User: The target is a response regulator receiver domain-containing protein from Parapedobacter.

Target sequence: MNILIIEDEQLAVYMVSQQLRRLKPNAQIIGIKDSVASSVEWLTEHAAAPDLIIMDIGLADGQSFDIFDQTSVKCPVIFLTSHEEYALKAFALKNSLGYLLKPVKKEELEAALAKFDHMMEFFKYRQDVIV

Starting binder: GSLTIEEIIEIARKRLGPKVFEEHPELAEEIIRAYAKNIFELIDDDDDDDDDDEAEEFLLFLLEFFFDDLEKVLKRLARQ

The two are predicted to dock like this:
């Protein structure tokens, strides 16, 4: 499982990364982006690479919602943010899997990842080609 | 048989309770409508016309986690 992290605070990146390694030891963090601009550039080149994006809303150069207007996002997104006021906008996005308010408890992240796993099993079961 | 958006709103009202839901009822309904629309499109895009019970179980699974997220958002907003 390939994970992209979009977060501009280094401590937050470290904490999420450590929790992800404990909860999903076989997952790979394939990118860490700290801005709307760098995220758009990365996703424009690697649109199909991530299986999951963990995304803060507030970034130094704008809101991460602007990413969806500038490039293709083709995987589920878990919002991990201190901003409760953007829930309507977040849940209006087709990609929205979860909306976790900082500070995030371990069990809340674990539940969101379990939701992701169940969603992937649902689509994998229906779309698998038997070899 | 399919679950409607109005039924999802009523389920959310009962699940969250009147104190949480009725603090921001219009916002809660707007969020539920936005999410339900996306989930209905997700299930419909899967083109599974042969297993309605599995799709309904999947919908209820997604809704339960969504209600947990919604509850926390509404409680945080009520503190302001």
């Amino acid at each position: 499982m390939n994970i992209l992290i979009i977060e501009d605070e280094q401590l937050a990146v470290y904490m999420v990364s450590q929790q992800l390694r404990r909860l999903k030891p076989n997952a790979q963090i394939i990118g860490i982006k700290d801005s709307v601009a760098s995220s758009v550039e990365w996703l424009t080149e690697h649109a199909a690479a991530p299986d999951l994006i963990i995304m803060d809303i507030g970034l130094a150069d704008g809101q991460s919602f602007d990413i969806f207007d500038q490039t293709s996002v083709k995987c589920p997104v878990i919002f991990l943010t201190s901003h409760e006021e953007y829930a309507l906008k977040a849940f209006a996005l087709k990609n929205s899997l979860g909306y976790l308010l900082k500070p995030v408890k371990k069990e809340e992240l674990e539940a969101a990842l379990a939701k992701f796993d169940h969603m992937m099993e649902f689509f994998k079961y229906r779309q698998d080609v038997i070899v | 048989g399919s679950l409607t958006i109005e039924e999802i709103i009523e389920i959310a009202r009962k699940r969250l309770g009147p104190k949480v839901f009725e603090e921001h009822p219009e916002l809660a309904e707007e969020i539920i409508r936005a999410y339900a629309k996306n989930i209905f499109e997700l299930i419909d895009d899967d083109d599974d016309d042969d297993d309605d019970d599995e799709a309904e179980e999947f919908l209820l699974f997604l809704l339960e986690f969504f209600f947990d997220d919604l509850e926390k958002v509404l409680k945080r907003l009520a503190r302001q």

Advisor: All structures and binding effects here are computational predictions, not experimental measurements.

User: Round 1 is Asp48Asn/Phe58Arg/Lys72Gln. The binder's Asp48 and Lys72 form salt bridges with target Arg126 and Glu108, and its Phe58 rests against target His118, Met119, Phe122 and Phe123. Is affinity gained or lost?

Advisor: Predicted affinity falls sharply, with no reliable docking. Putting a charge into a hydrophobic patch and removing two salt-bridging charges could each contribute.

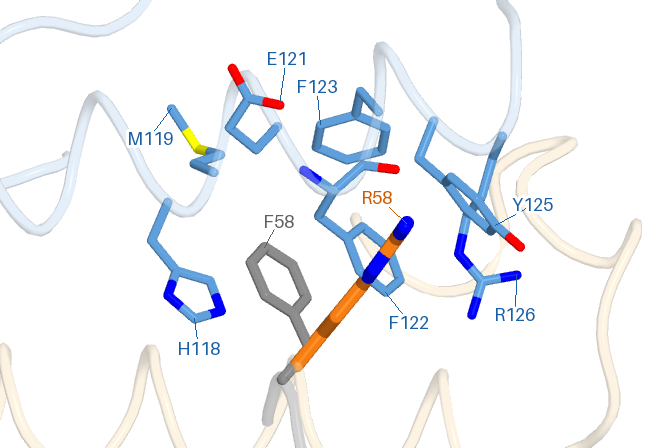
Phe58Arg, overlaid on the earlier pose near target Met119, Phe122 and Phe123, with the old side chain gray, the new orange and target residues blue. Each close-up shows one of several predicted models, with close polar atoms joined by dashes; the text goes by what most predictions agree on, which may be fewer bonds.

User: Binder Phe65, on helix 4, touches target Ala111 and Lys115. Does Phe65Trp do anything to binding?

Advisor: Yes, it greatly weakens predicted binding, leaving the pose uncertain. The larger ring may not fit against this target helix.

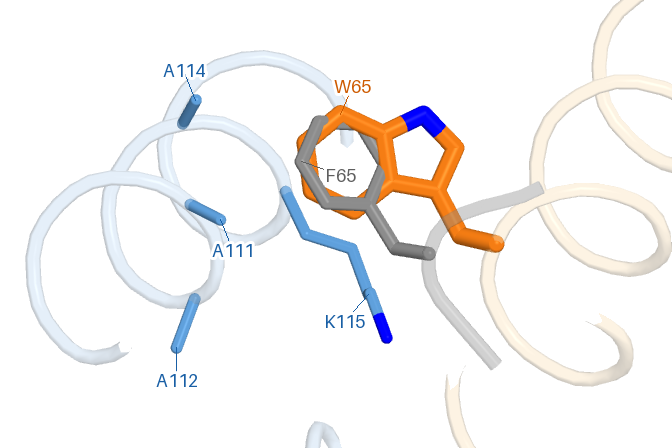
Phe65Trp beside target Ala111 and Lys115.

User: Binder Tyr35 and Phe66 touch target Phe91, and Tyr35 hydrogen-bonds to target Lys115. Binder Lys72 pairs with target Glu108, and binder Leu77 meets target Glu84. How does Tyr35Trp/Phe66Tyr/Lys72Asn/Leu77Tyr change affinity?

Advisor: It is expected to lower it greatly. No dependable pose emerges. Crowding around Phe91 and the missing charge at 72 are plausible, inseparable causes.

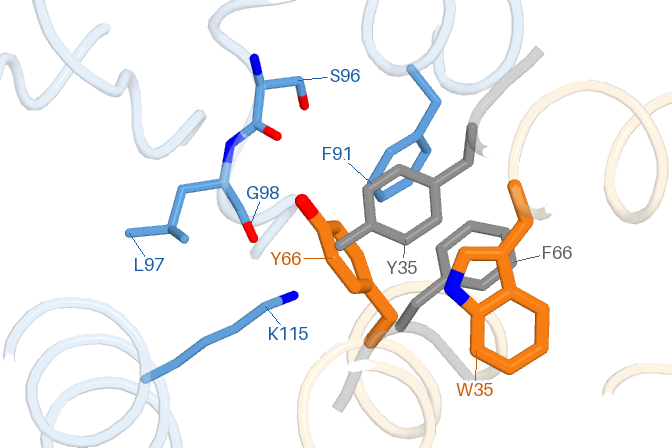
Phe66Tyr and Tyr35Trp, overlaid on the earlier pose near target Phe91 and Lys115.

User: Is the binder worse after Tyr35Lys alone, at that same helix 3 contact with target Phe91 and Lys115?

Advisor: Yes, far worse in the model, with no settled placement. Lysine probably replaces ring packing poorly and brings like charge near Lys115.

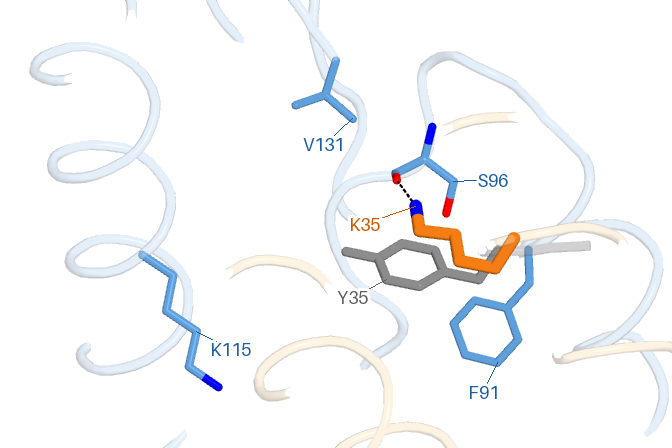
Tyr35Lys near target Phe91 and Lys115.

User: Does Lys72Met gain or lose affinity? The lysine both touches and pairs with target Glu108.

Advisor: It loses a great deal of predicted affinity, and docking becomes uncertain. Methionine is similarly long but neutral, suggesting that the charge matters.

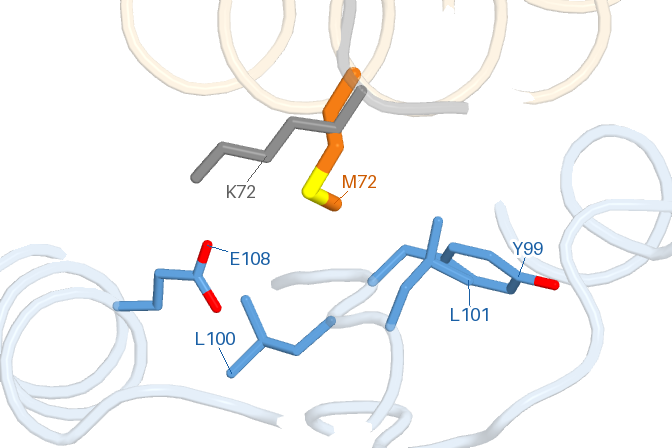
Lys72Met near target Leu101 and Glu108.

User: Binder Glu30 touches target Leu88. Binder Asp46 pairs with target Arg126, which binder Asp51 only grazes. Does Glu30Phe/Asp46Leu/Asp51Tyr affect binding?

Advisor: Yes, modelled binding is much weaker, without a trustworthy pose. Trading three acids for bulky hydrophobic groups may cost attraction to Arg126 or cause crowding.

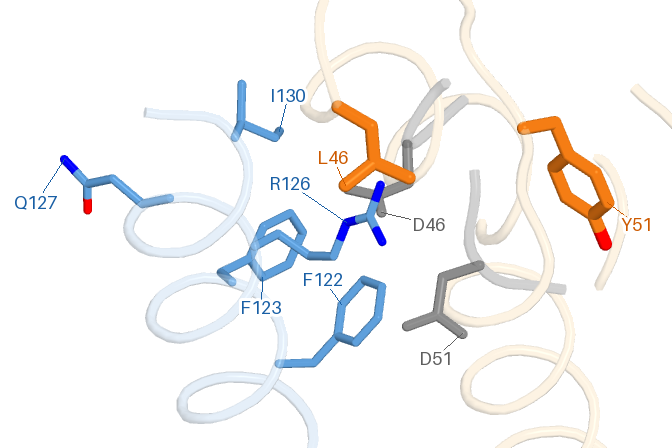
Asp46Leu and Asp51Tyr near target Phe122, Phe123 and Arg126.

User: How does Phe61Tyr/Leu62Phe/Phe65Gly/Lys72Arg change affinity? The first three touch target Lys115, with binder Phe61 also on target His118 and binder Phe65 on target Ala111. The lysine pairs with target Glu108.

Advisor: The prediction is a large drop. Binder Tyr61 and Arg72 keep the old contacts, Gly65 hardly reaches the target, and Phe62 adds target Leu97 and Met119. Binder Asp69 and Leu70 gain contacts, but Glu30 and Tyr35 lose theirs. Added bulk may displace helix 3, though no substitution is isolated.

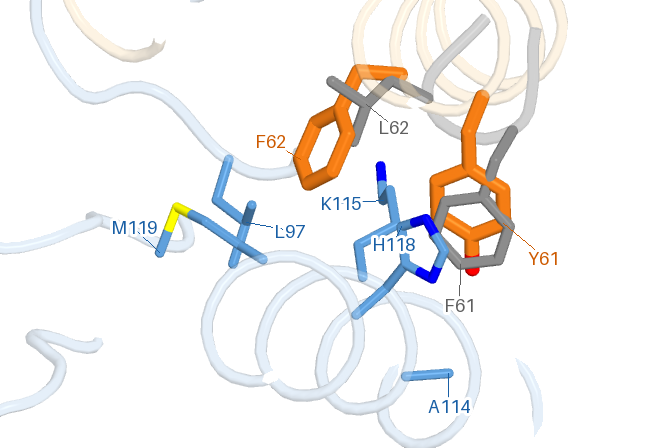
Phe61Tyr and Leu62Phe near target Leu97, Lys115, His118 and Met119.

User: Is the binder worse after Glu54Arg/Ala55Asp/Asp69Gln/Lys72Phe? Binder Glu54 pairs with target Arg126 and touches target Phe122, which binder Ala55 grazes. Binder Asp69 hydrogen-bonds to target Tyr99's backbone, and binder Lys72 pairs with target Glu108.

Advisor: Yes, it is predicted to bind far worse, and its position is unresolved. Likely contributors are repulsion from Arg126 and loss of the Glu108 partner.

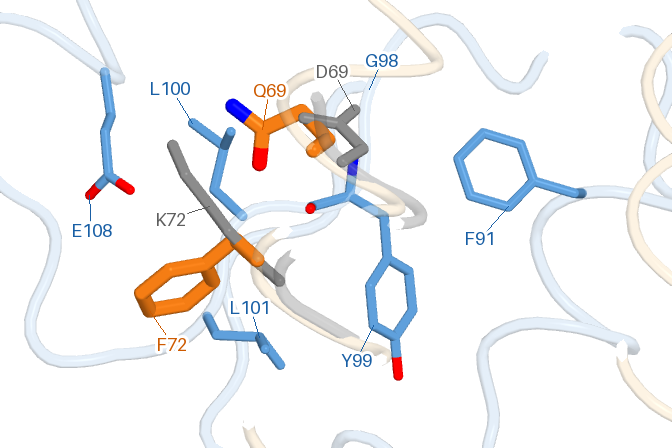
Asp69Gln and Lys72Phe, overlaid on the earlier pose near target Tyr99 and Glu108.

User: Binder Asn38, on helix 3, hydrogen-bonds to the backbone of target Phe91, Ala92 and Leu93 and touches target Lys94. Does Asn38Arg gain or lose affinity?

Advisor: It loses heavily in the prediction, with no convincing pose. A short amide can both donate and accept backbone hydrogen bonds, which long, charged arginine probably cannot reproduce here.

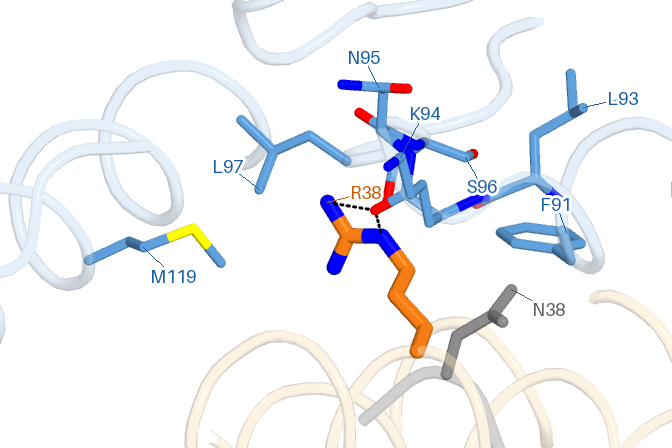
Asn38Arg near target Phe91, Leu93 and Lys94.

User: Does Glu30Arg/Asp45Glu/Asp69Glu do anything? Binder Glu30 touches target Leu88, binder Asp45 has no stable contact, and binder Asp69 bonds to target Tyr99's backbone.

Advisor: Yes, it strengthens predicted binding and replaces the start as the running best. Binder Glu69 keeps the backbone bond, meets target Gly98 and Leu100, and pairs with target Lys115, which loses its bond to binder Tyr35. Binder Arg30 and Leu27 touch target Leu88, while Glu45 stays free. Glutamate's longer reach at 69 may help, but the three substitutions share the credit.

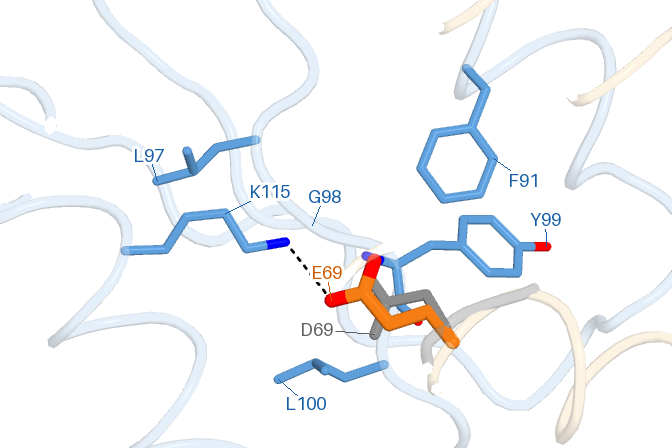
Asp69Glu near target Gly98, Tyr99, Leu100 and Lys115.

User: How does Phe65Gly alone change affinity? The ring lies against target Ala111 and Lys115.

Advisor: It raises predicted affinity and is carried forward. Glycine barely reaches Lys115, but binder Lys72 and Val73 now touch target Leu101, with Lys72 bonding to its backbone. Less bulk may let helix 4 settle closer, consistent with the tryptophan result. Round 7 also had this glycine, so its companions or the earlier background presumably made the difference.

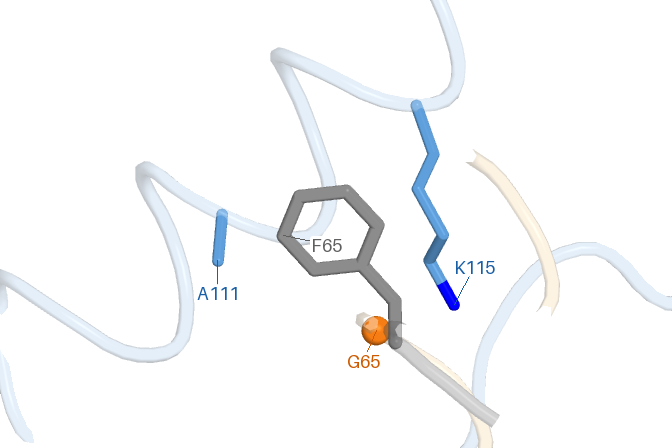
Phe65Gly beside target Ala111 and Lys115.

User: Is Arg30Glu/Ile39Leu/Leu62Gln worse than the running best? Binder Arg30 touches target Leu88, binder Ile39 has no lasting contact, and binder Leu62 touches target Lys115.

Advisor: No, computed binding is about the same, and the running best stays. Binder Glu30 still meets Leu88, Leu39 stays free, and Gln62 adds a bond to Lys115's backbone, while binder Lys72 leaves target Leu101. Gains and losses may cancel.

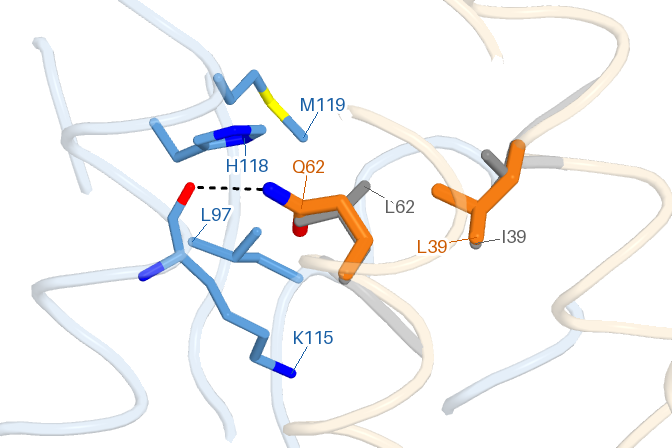
Leu62Gln and Ile39Leu, with target Leu97, Lys115 and Met119.

User: Binder Ala55 touches target Phe122. Binder Arg76 lies on target Glu84 and Leu101 and bonds to target Lys102's backbone, while binder Gln80 bonds to Glu84. Does Ala55Asn/Arg76Met/Gln80Gly gain or lose?

Advisor: It loses predicted affinity. Binder Met76 keeps the packing, but both hydrogen bonds vanish and Asn55 only brushes Phe122. Packing alone seems insufficient here.

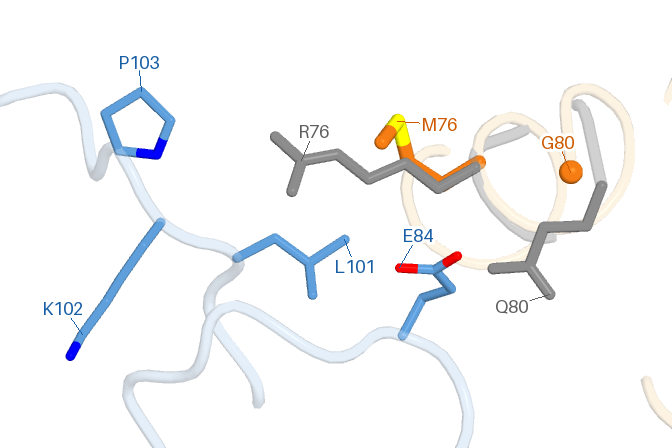
Arg76Met and Gln80Gly near target Glu84, Leu101 and Lys102.

User: Does Leu16Ile/Asp46Ala/Asp48Ala/Lys72Arg affect binding? In the running best, the first three have no steady contacts, and binder Lys72 engages target Leu101 and Glu108.

Advisor: Yes, modelled binding strengthens, making this the running best. Binder Ala46 nestles against target Phe122 and Phe123, Ala48 grazes target Arg126, and Ile16 stays free. Binder Arg72 keeps the Glu108 salt bridge but leaves Leu101, and binder Glu45 pairs with target Lys94. A small nonpolar group may suit those rings better than an acid, though its share is unknown.

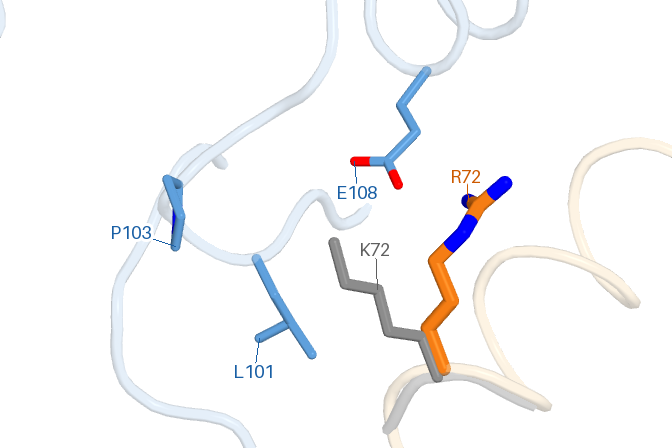
Lys72Arg near target Leu101 and Glu108.

User: How does Asp50Pro change affinity? This binder loop residue makes no stable contact.

Advisor: It leaves predicted affinity about unchanged and is not kept. Proline also stays clear of the target, probably explaining the tolerance. Binder Glu57 gains a bond to target His118, while binder Gln80 loses one to target Glu84.

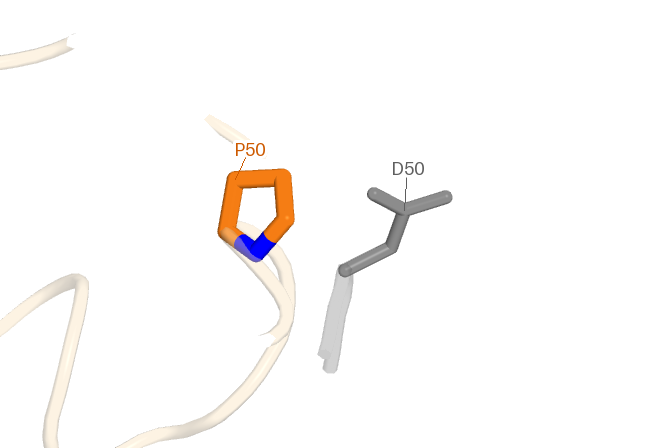
Asp50Pro, with no target residue close enough to draw.

User: Is the binder worse after Glu54Tyr/Phe66Leu/Arg76Asn? Binder Glu54 meets target Phe122 and Arg126, binder Phe66 touches target Phe91, and binder Arg76 engages target Glu84, Leu101 and Lys102.

Advisor: Yes, it is predicted to bind worse. Binder Tyr54 touches target Phe122 and Tyr125, Leu66 retains Phe91, and Asn76 reaches only Glu84. Losing the Arg126 and Glu84 salt bridges and the Lys102 backbone bond probably outweighs the added packing.

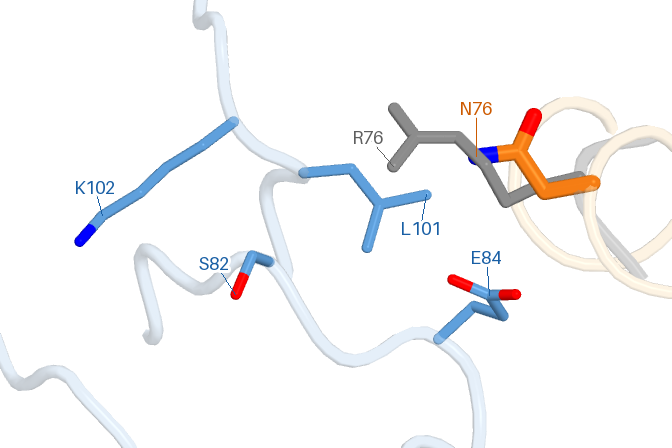
Arg76Asn near target Glu84, Leu101 and Lys102.

User: Which design is best overall, and what does this target want?

Advisor: The round 14 design, carrying Leu16Ile/Glu30Arg/Asp45Glu/Asp46Ala/Asp48Ala/Phe65Gly/Asp69Glu/Lys72Arg, is predicted to bind far better than the start.

Its sequence: GSLTIEEIIEIARKRIGPKVFEEHPELAERIIRAYAKNIFELIDEADADDDDDEAEEFLLFLLEGFFDELERVLKRLARQ

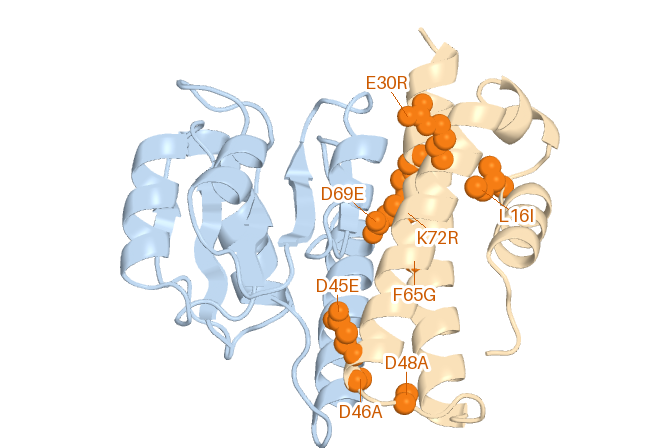
The final complex, with the target pale blue, the binder pale orange and side chains changed from the start as orange spheres.

The predictions favor a hydrophobic center on binder helices 3 and 4: Ile31, Tyr35 and Phe66 around target Phe91, and Phe58 and a small Ala46 against target Phe122. Binder Asn38 supplies a short amide for backbone bonds, and glycine at 65 beats a ring.

Around that center they favor matched charges: binder Glu69 for target Lys115, Glu54 for Arg126, lysine or arginine at 72 for Glu108, and Arg76 for Glu84. Evidence for 46, 54, 58, 66, 69 and 76 comes only from combined substitutions, and Ile31 is untested. The clearest things to avoid are extra bulk at binder position 65, lysine at 35, arginine at 38 and an uncharged side chain at 72.